# Mutating a nanobody against a VbhA antitoxin domain

The target is a bacterial antitoxin VbhA domain-containing protein.

Target sequence: MQHDAIPSELPRAPFDLNDFARRAVLAGIHQAVDDPSEMKFRIMLARDCGHLTDTQAREMIVAHKLEAA

Starting nanobody, numbered sequentially along the chain: DVQLVESGGGLVNPGGSLRLSCAASGRTSGDYVMGWFRQAPGKEREFVVAINRKRYTLDAVSLEGRFTISRDNAKNTVYLQINSLRPEDTAVYYCASLRRRGGGSGTVGRGFKYWGQGTLVTVSS

The two are predicted to dock like this:
């Protein structure tokens, strides 16, 4: 039984300690969810810094409908 | 229409620290991103760190947290604190600016339009 939907942007498996830094980056991105241009900036920055892959960044852009931001 | 001038480079010993500055002038009243890049001899220019007007910042994962950017919006200046310097950090360090105009693939390496002349950091080997 699941109490809530898992957001498509967040990792579901926190048991991987190597994922700690990525969780902090994702939290920073979602702090901007109400500001699309800022959110897109943070996603693109995370990709260019090596914290997200190109695919992960693209999936987040599509999921949050940021293509035009 | 923005001019960027870096300063603070020099010769340092391994394990030392250095603080670089980048002063912006001209058309500085926009929503812009400031960043630092570096280019070592014989290598491609690489991204180091960026900061936006809201002071959100993130550094390249390969730099292991040794590089910290800050900005003073009243002075239109950004700073790069470099700690635990290593010989491989020897490079020309460039300040760059990205104007957020939308529509482009405003990425770190492709979206930065304005560049300073660079300041040389040499870490003795």
């Amino acid at each position: 039984m699941q109490h809530d939907a898992i957001p498509s942007e967040l990792p579901r498996a926190p048991f991987d300690l190597n994922d700690f830094a990525r969780r902090a980056v994702l939290a920073g991105i979602h702090q901007a969810v109400d500001d699309p241009s800022e959110m897109k900036f943070r996603i693109m920055l995370a990709r260019d810094c090596g914290h997200l892959t190109d695919t992960q960044a693209r999936e987040m852009i599509v999921a949050h409908k940021l293509e035009a931001a | 229409d923005v001019q960027l001038v870096e300063s603070g480079g020099g010769l340092v010993n391994p394990g030392g620290s250095l603080r670089l500055s980048c002063a912006a002038s001209g058309r500085t009243s926009g929503d812009y991103v400031m960043g630092w890049f570096r280019q070592a001899p014989g290598k491609e220019r690489e991204f180091v760190v960026a900061i936006n007007r809201k002071r959100y910042t993130l550094d390249a994962v390969s730099l292991e947290g040794r590089f910290t950017i800050s900005r003073d919006n009243a002075k239109n200046t950004v700073y790069l604190q470099i700690n635990s310097l290593r010989p491989e950090d020897t490079a020309v360090y460039y300040c760059a600016s990205l104007r957020r105009r939308g529509g482009g693939s405003g990425t770190v390496g492709r979206g930065f339009k304005y560049w300073g002349q660079g300041t040389l950091v040499t870490v003795s080997s």

Every structure and binding outcome here is a computed prediction, and none comes from an assay.

## K54R+L58I+R110W

With K54R+L58I+R110W, is the binder predicted to hold the target more firmly? No, far less firmly, so the starting design remains the current lead.

In the binder's CDR2 loop, K54 forms a salt bridge with target D35, and L58 rests against target V25, L45, A46 and C49. R110, in CDR3, has no lasting partner. The variant cannot be placed reliably, so its contacts cannot show which mutation is responsible.

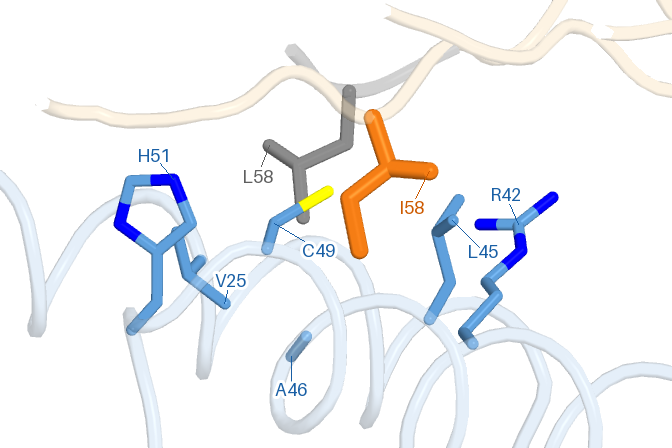
L58I overlaid on the earlier pose, with the old side chain gray, the new one orange, and target V25, L45, A46 and C49 blue. Dashes in these pictures mark polar contacts in a single prediction; some don't hold up in repeat predictions, and the text doesn't count them.

## V33L+N52R+K54Y

Does V33L+N52R+K54Y enhance predicted binding? No, it diminishes it, and the mutations are dropped.

Binder V33, in CDR1, and N52, in CDR2, both touch target F41, and N52 hydrogen-bonds to target E38. Larger side chains may crowd this spot, while tyrosine at 54 cannot form the salt bridge to target D35. Without a dependable pose, both explanations are tentative.

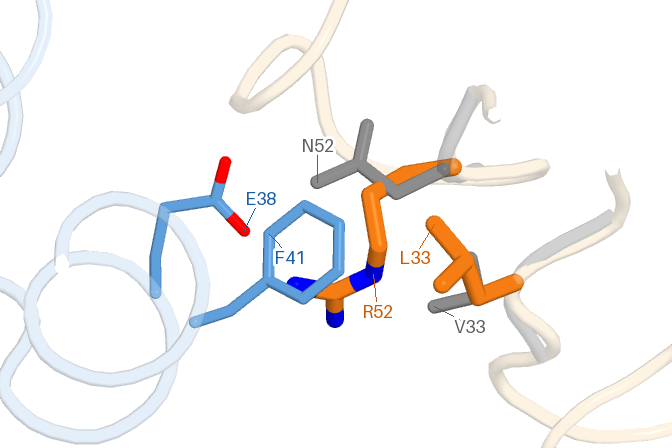
N52R and V33L on the earlier pose, beside target E38 and F41.

## R100M+G103N+S105W

Is R100M+G103N+S105W enhancing, neutral or detrimental for modelled affinity? Strongly enhancing, and this variant becomes the current lead.

All three mutations lie in CDR3. Binder R100 hydrogen-bonds to target S37 and forms a salt bridge with E38, whereas M100 leans on target F41. A flexible, nonpolar side chain against an aromatic ring may be worth more than polar bonds that compete with water. Binder position 103 loses a faint contact with target A69, and 105 has no consistent partner before or after. No mutation can be credited alone.

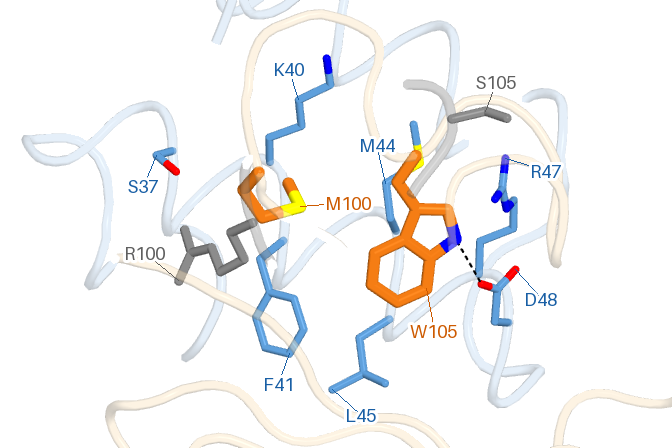
R100M and S105W, with target residues including S37, K40, F41 and M44.

## N52I+G102T

Would N52I+G102T give the binder a firmer predicted grip? No, a much weaker one, and the current lead stands.

Isoleucine at binder position 52 lacks the amide that bonds to target E38, and its branched shape may sit poorly against F41. Binder G102 makes no regular contact, though replacing glycine could restrict CDR3. No trustworthy pose emerges to separate these possibilities.

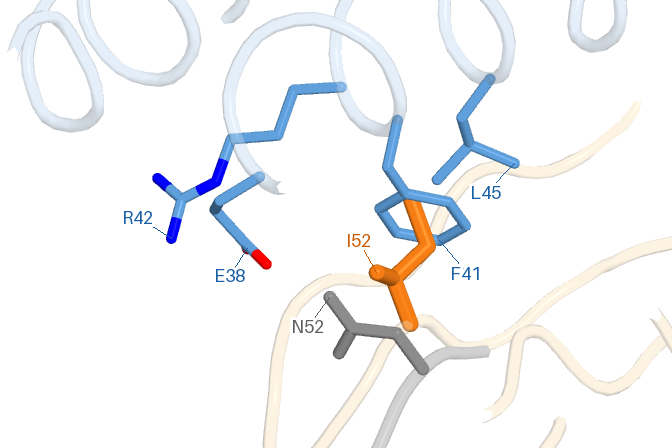
N52I superimposed on the earlier pose, near target E38, F41, R42 and L45.

## K54R+L98Y

Is computed binding enhanced by K54R+L98Y? Yes, it is enhanced, and both mutations carry forward.

Binder R54 keeps the salt bridge to target D35 and adds one to E38. Arginine's broad charged group plausibly spans the two acids, despite the nearby positive charge of target R42. In CDR3, L98 has no steady partner and Y98 only grazes target F41. Binder M100 also gains contact with target S37, and binder W105 with target I61. Either mutation could contribute.

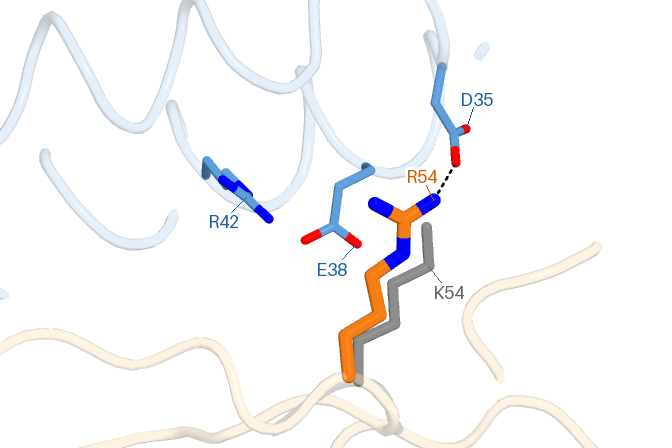
K54R with target D35, E38 and R42.

## V33A+Y56F+R110W

How does V33A+Y56F+R110W affect predicted affinity? It enhances it, making this the current lead.

Where binder R110 has no stable contact, W110 lies against target K40, F41 and M44. The smaller A33 touches target L45 as well as F41, and F56, in CDR2, keeps target R42 and L45 while trading F41 for G28. The pose shifts: binder R54 loses its salt bridge to target E38, and binder D31 meets target F41, close to the like-charged E38.

Better coverage of the helix's nonpolar face may explain the gain. K54R and R110W have now both appeared in improvements, which casts suspicion on L58I in the first step, although the surrounding sequence differs.

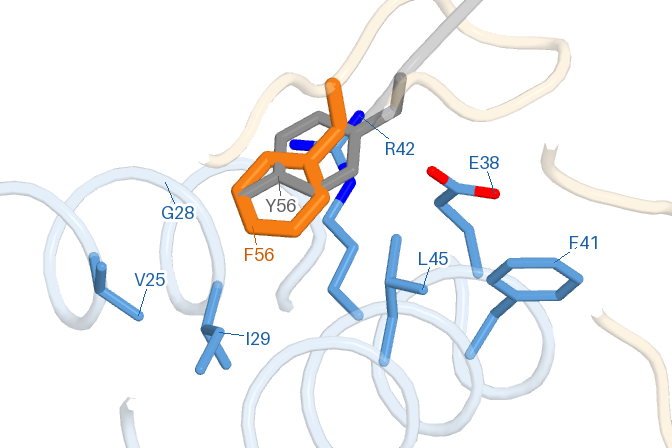
Y56F among target residues including G28, F41, R42 and L45.

## D59N+T107G+G111L

Is the binder expected to hold on more tightly with D59N+T107G+G111L? No, far less tightly, so none is kept.

Binder N59 preserves the backbone hydrogen bond to target H51, and L111, like the glycine it replaces, just brushes target D48. The clearest local loss is in CDR3, where T107 sits against target M44 and R58 and glycine holds neither. That may be the cost, though the binder also moves, separating its F112 from target D48.

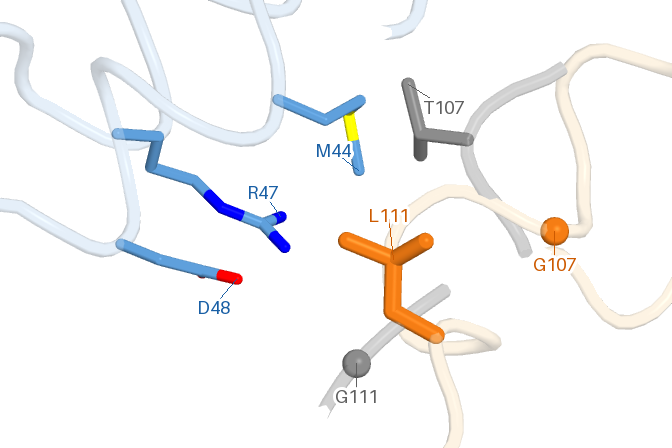
T107G and G111L near target M44, R47 and D48, with the old binder laid onto the new pose.

## F56D+G104R+W105L

Does F56D+G104R+W105L improve modelled binding? No, binding is greatly diminished, and the variant is set aside.

All three binder positions disengage. Position 56 leaves target G28, R42 and L45, position 104 loses its backbone hydrogen bond to target K40, and 105 leaves target E67 and A68. Aspartate might look like a partner for target R42, but no salt bridge appears in the altered pose, perhaps because this partly nonpolar patch accommodates a charge poorly.

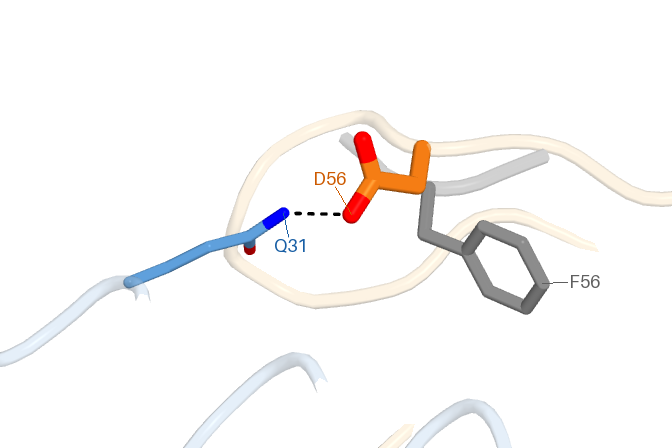
F56D and target Q31, with the old binder overlaid on the new pose.

## N52Y+W105N+G111H

Is N52Y+W105N+G111H helpful, neutral or detrimental for computed affinity? Highly detrimental, leaving the current lead in place.

Tyrosine may be too bulky for the spot binder N52 occupies beside target E38 and F41. Asparagine at 105 offers target E67 and A68 much less surface than tryptophan, and histidine at 111 adds bulk near target D48. The variant's placement is too uncertain to check these ideas.

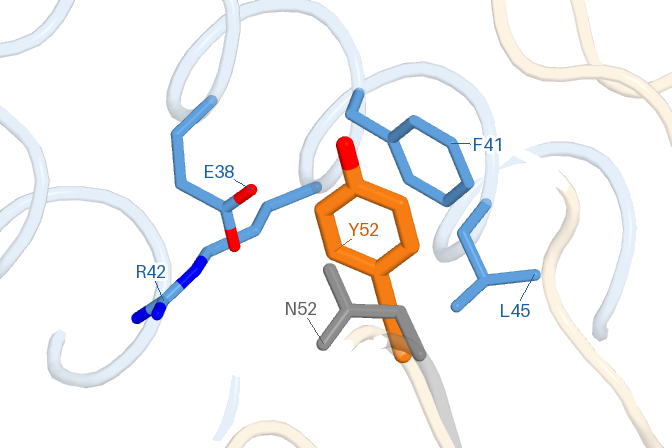
N52Y on the earlier pose, with target E38, F41, R42 and L45.

## T107R+G111Y+F112I

Would T107R+G111Y+F112I strengthen the predicted hold? No, it weakens it sharply and is discarded.

In the current lead's CDR3, F112 covers target L45, D48 and C49, while T107 meets target M44 and R58. Isoleucine removes a flat ring, arginine could repel target R58, and tyrosine at 111 may crowd target D48. With no convincing pose, the cause stays open.

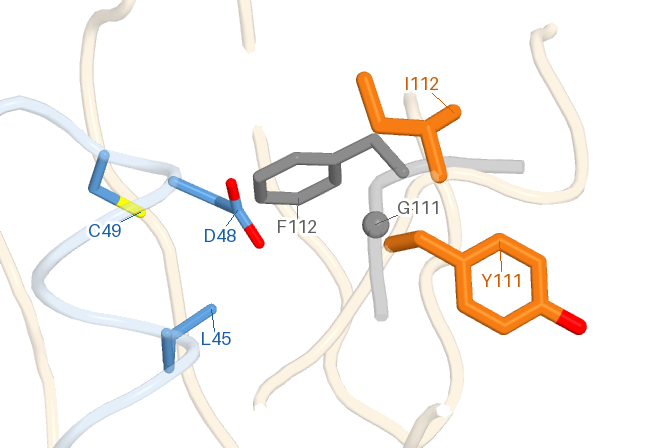
F112I and G111Y overlaid on the earlier pose, beside target L45, D48 and C49.

## F56Q+G104I+W105Y

Is predicted binding enhanced in the F56Q+G104I+W105Y variant? No, it is much diminished, and the current lead is unchanged.

Binder Q56 gains a hydrogen bond to target R42 but gives up the ring's packing against G28, R42 and L45. I104 lacks glycine's backbone bond to target K40, and Y105 only skims target E67, where tryptophan covers E67 and A68. The new bond apparently cannot repay these losses.

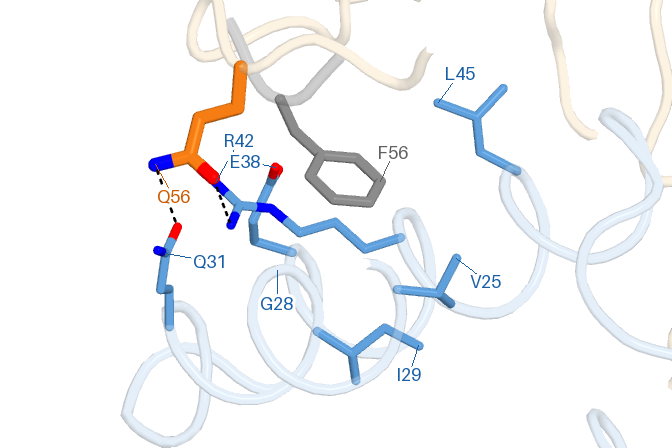
F56Q with target residues including V25, G28, R42 and L45.

## T107G+W110D+F112K

What is the effect of T107G+W110D+F112K on modelled affinity? It is severely detrimental, so these mutations go no further.

Together, binder T107, W110 and F112 cover target K40, F41, M44, L45, D48, C49 and R58. None of the replacements keeps a steady contact, and the binder shifts. Putting charges in place of aromatic rings probably suits this largely nonpolar surface badly, since burying a charge means stripping away its water.

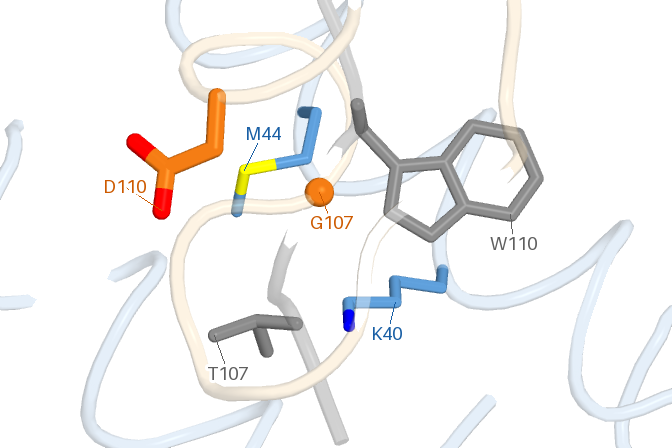
T107G and W110D near target K40 and M44, with the old binder placed on the new pose.

## A33R+R54N+W110P

With A33R+R54N+W110P, is a firmer hold expected? No, a far looser one, and the current lead stays.

Arginine at binder position 33 brings a long, charged chain to nonpolar target F41 and L45. Asparagine at 54 removes the charge that pairs with target D35, and proline at 110 removes the tryptophan ring while constraining the loop. Any could matter, as no clear binding arrangement is found.

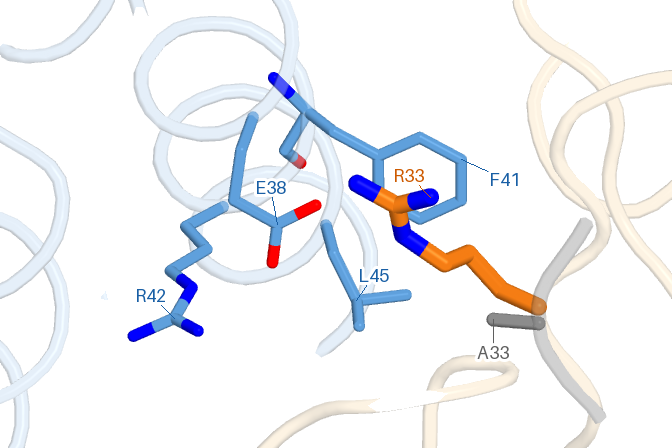
A33R on the earlier pose, among target E38, F41, R42 and L45.

## A33F+N52F+W105Q

Does A33F+N52F+W105Q enhance computed binding? No, it reduces it substantially, and nothing carries forward.

Binder A33 and N52 both already touch target F41, so two added rings may overfill the space. Phenylalanine also cannot hydrogen-bond to target E38, and W105Q removes the ring lying on target E67 and A68. The pose is unresolved, so crowding remains an inference.

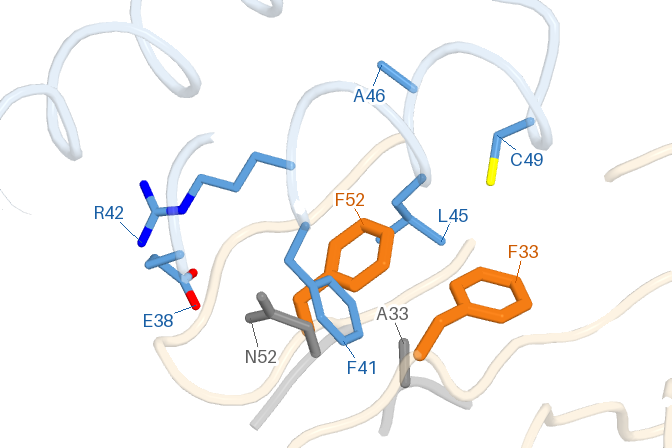
N52F and A33F superimposed on the earlier pose, with target residues including E38, F41 and L45.

## Y98S+W105T

Is Y98S+W105T enhancing, neutral or detrimental for predicted affinity? Strongly detrimental, and both mutations are dropped.

Binder Y98 hardly touches the target when first introduced, but in the current lead it nestles against target F41, M44, L45 and D48. It also hydrogen-bonds to D48 and the backbone of M44 and L45. Neither S98 nor T105 maintains contact, and the pose changes. Serine keeps a hydroxyl but presumably lacks the reach to use it, though W105T may share the blame.

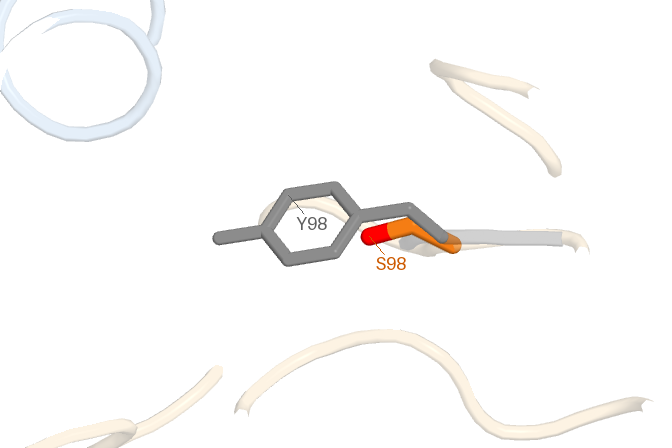
Y98S with the old binder laid onto the new pose and no target residue near enough to draw.

## L58Y+Y98L

Would L58Y+Y98L tighten the modelled grip? No, it loosens it greatly, and the current lead holds.

Binder L58 fits against target V25, L45, A46, C49 and H51, where tyrosine may be too large. Leucine at binder position 98 is hydrophobic but cannot supply tyrosine's side-chain hydrogen bonds. There is no reliable pose to distinguish the two effects.

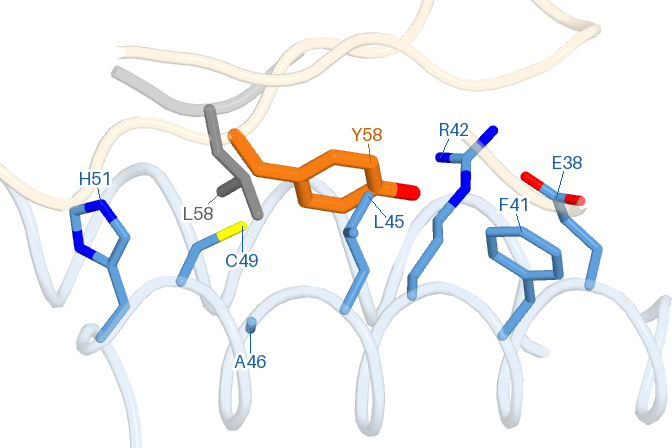
L58Y on the earlier pose, near target residues including L45, A46, C49 and H51.

## The resulting design

The best design overall comes from the V33A+Y56F+R110W step and carries V33A+K54R+Y56F+L98Y+R100M+G103N+S105W+R110W. It is predicted to bind far better than the start, with a confidently modelled interface.

Final sequence: DVQLVESGGGLVNPGGSLRLSCAASGRTSGDYAMGWFRQAPGKEREFVVAINRRRFTLDAVSLEGRFTISRDNAKNTVYLQINSLRPEDTAVYYCASYRMRGNGWGTVGWGFKYWGQGTLVTVSS

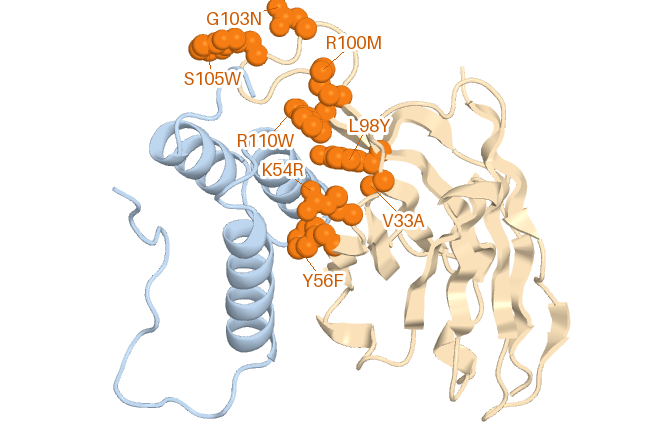
The whole final complex, with the target pale blue, the binder pale orange and side chains that differ from the start as orange spheres.

## What this target wants from a binder

The predictions favor aromatic and nonpolar coverage of the target helix bearing F41, M44, L45 and C49. Binder Y98, W110 and F112 supply it from CDR3, with Y98 adding hydrogen bonds, while F56 and L58 supply it from CDR2. Binder G104, W105 and T107 extend the interface to target K40, E67, A68 and R58.

Near target F41 and E38, the favored binder residues are compact: alanine at 33 and a hydrogen-bonding asparagine at 52. A positive side chain at binder position 54 pairs with target D35.

The predictions argue against bulk at binder positions 33 and 52, reshaping L58, charged or amide replacements for F56, charges at 110 and 112, and trimming Y98, W105 or T107. Because every step changes several residues, these preferences are inferred from combinations of mutations.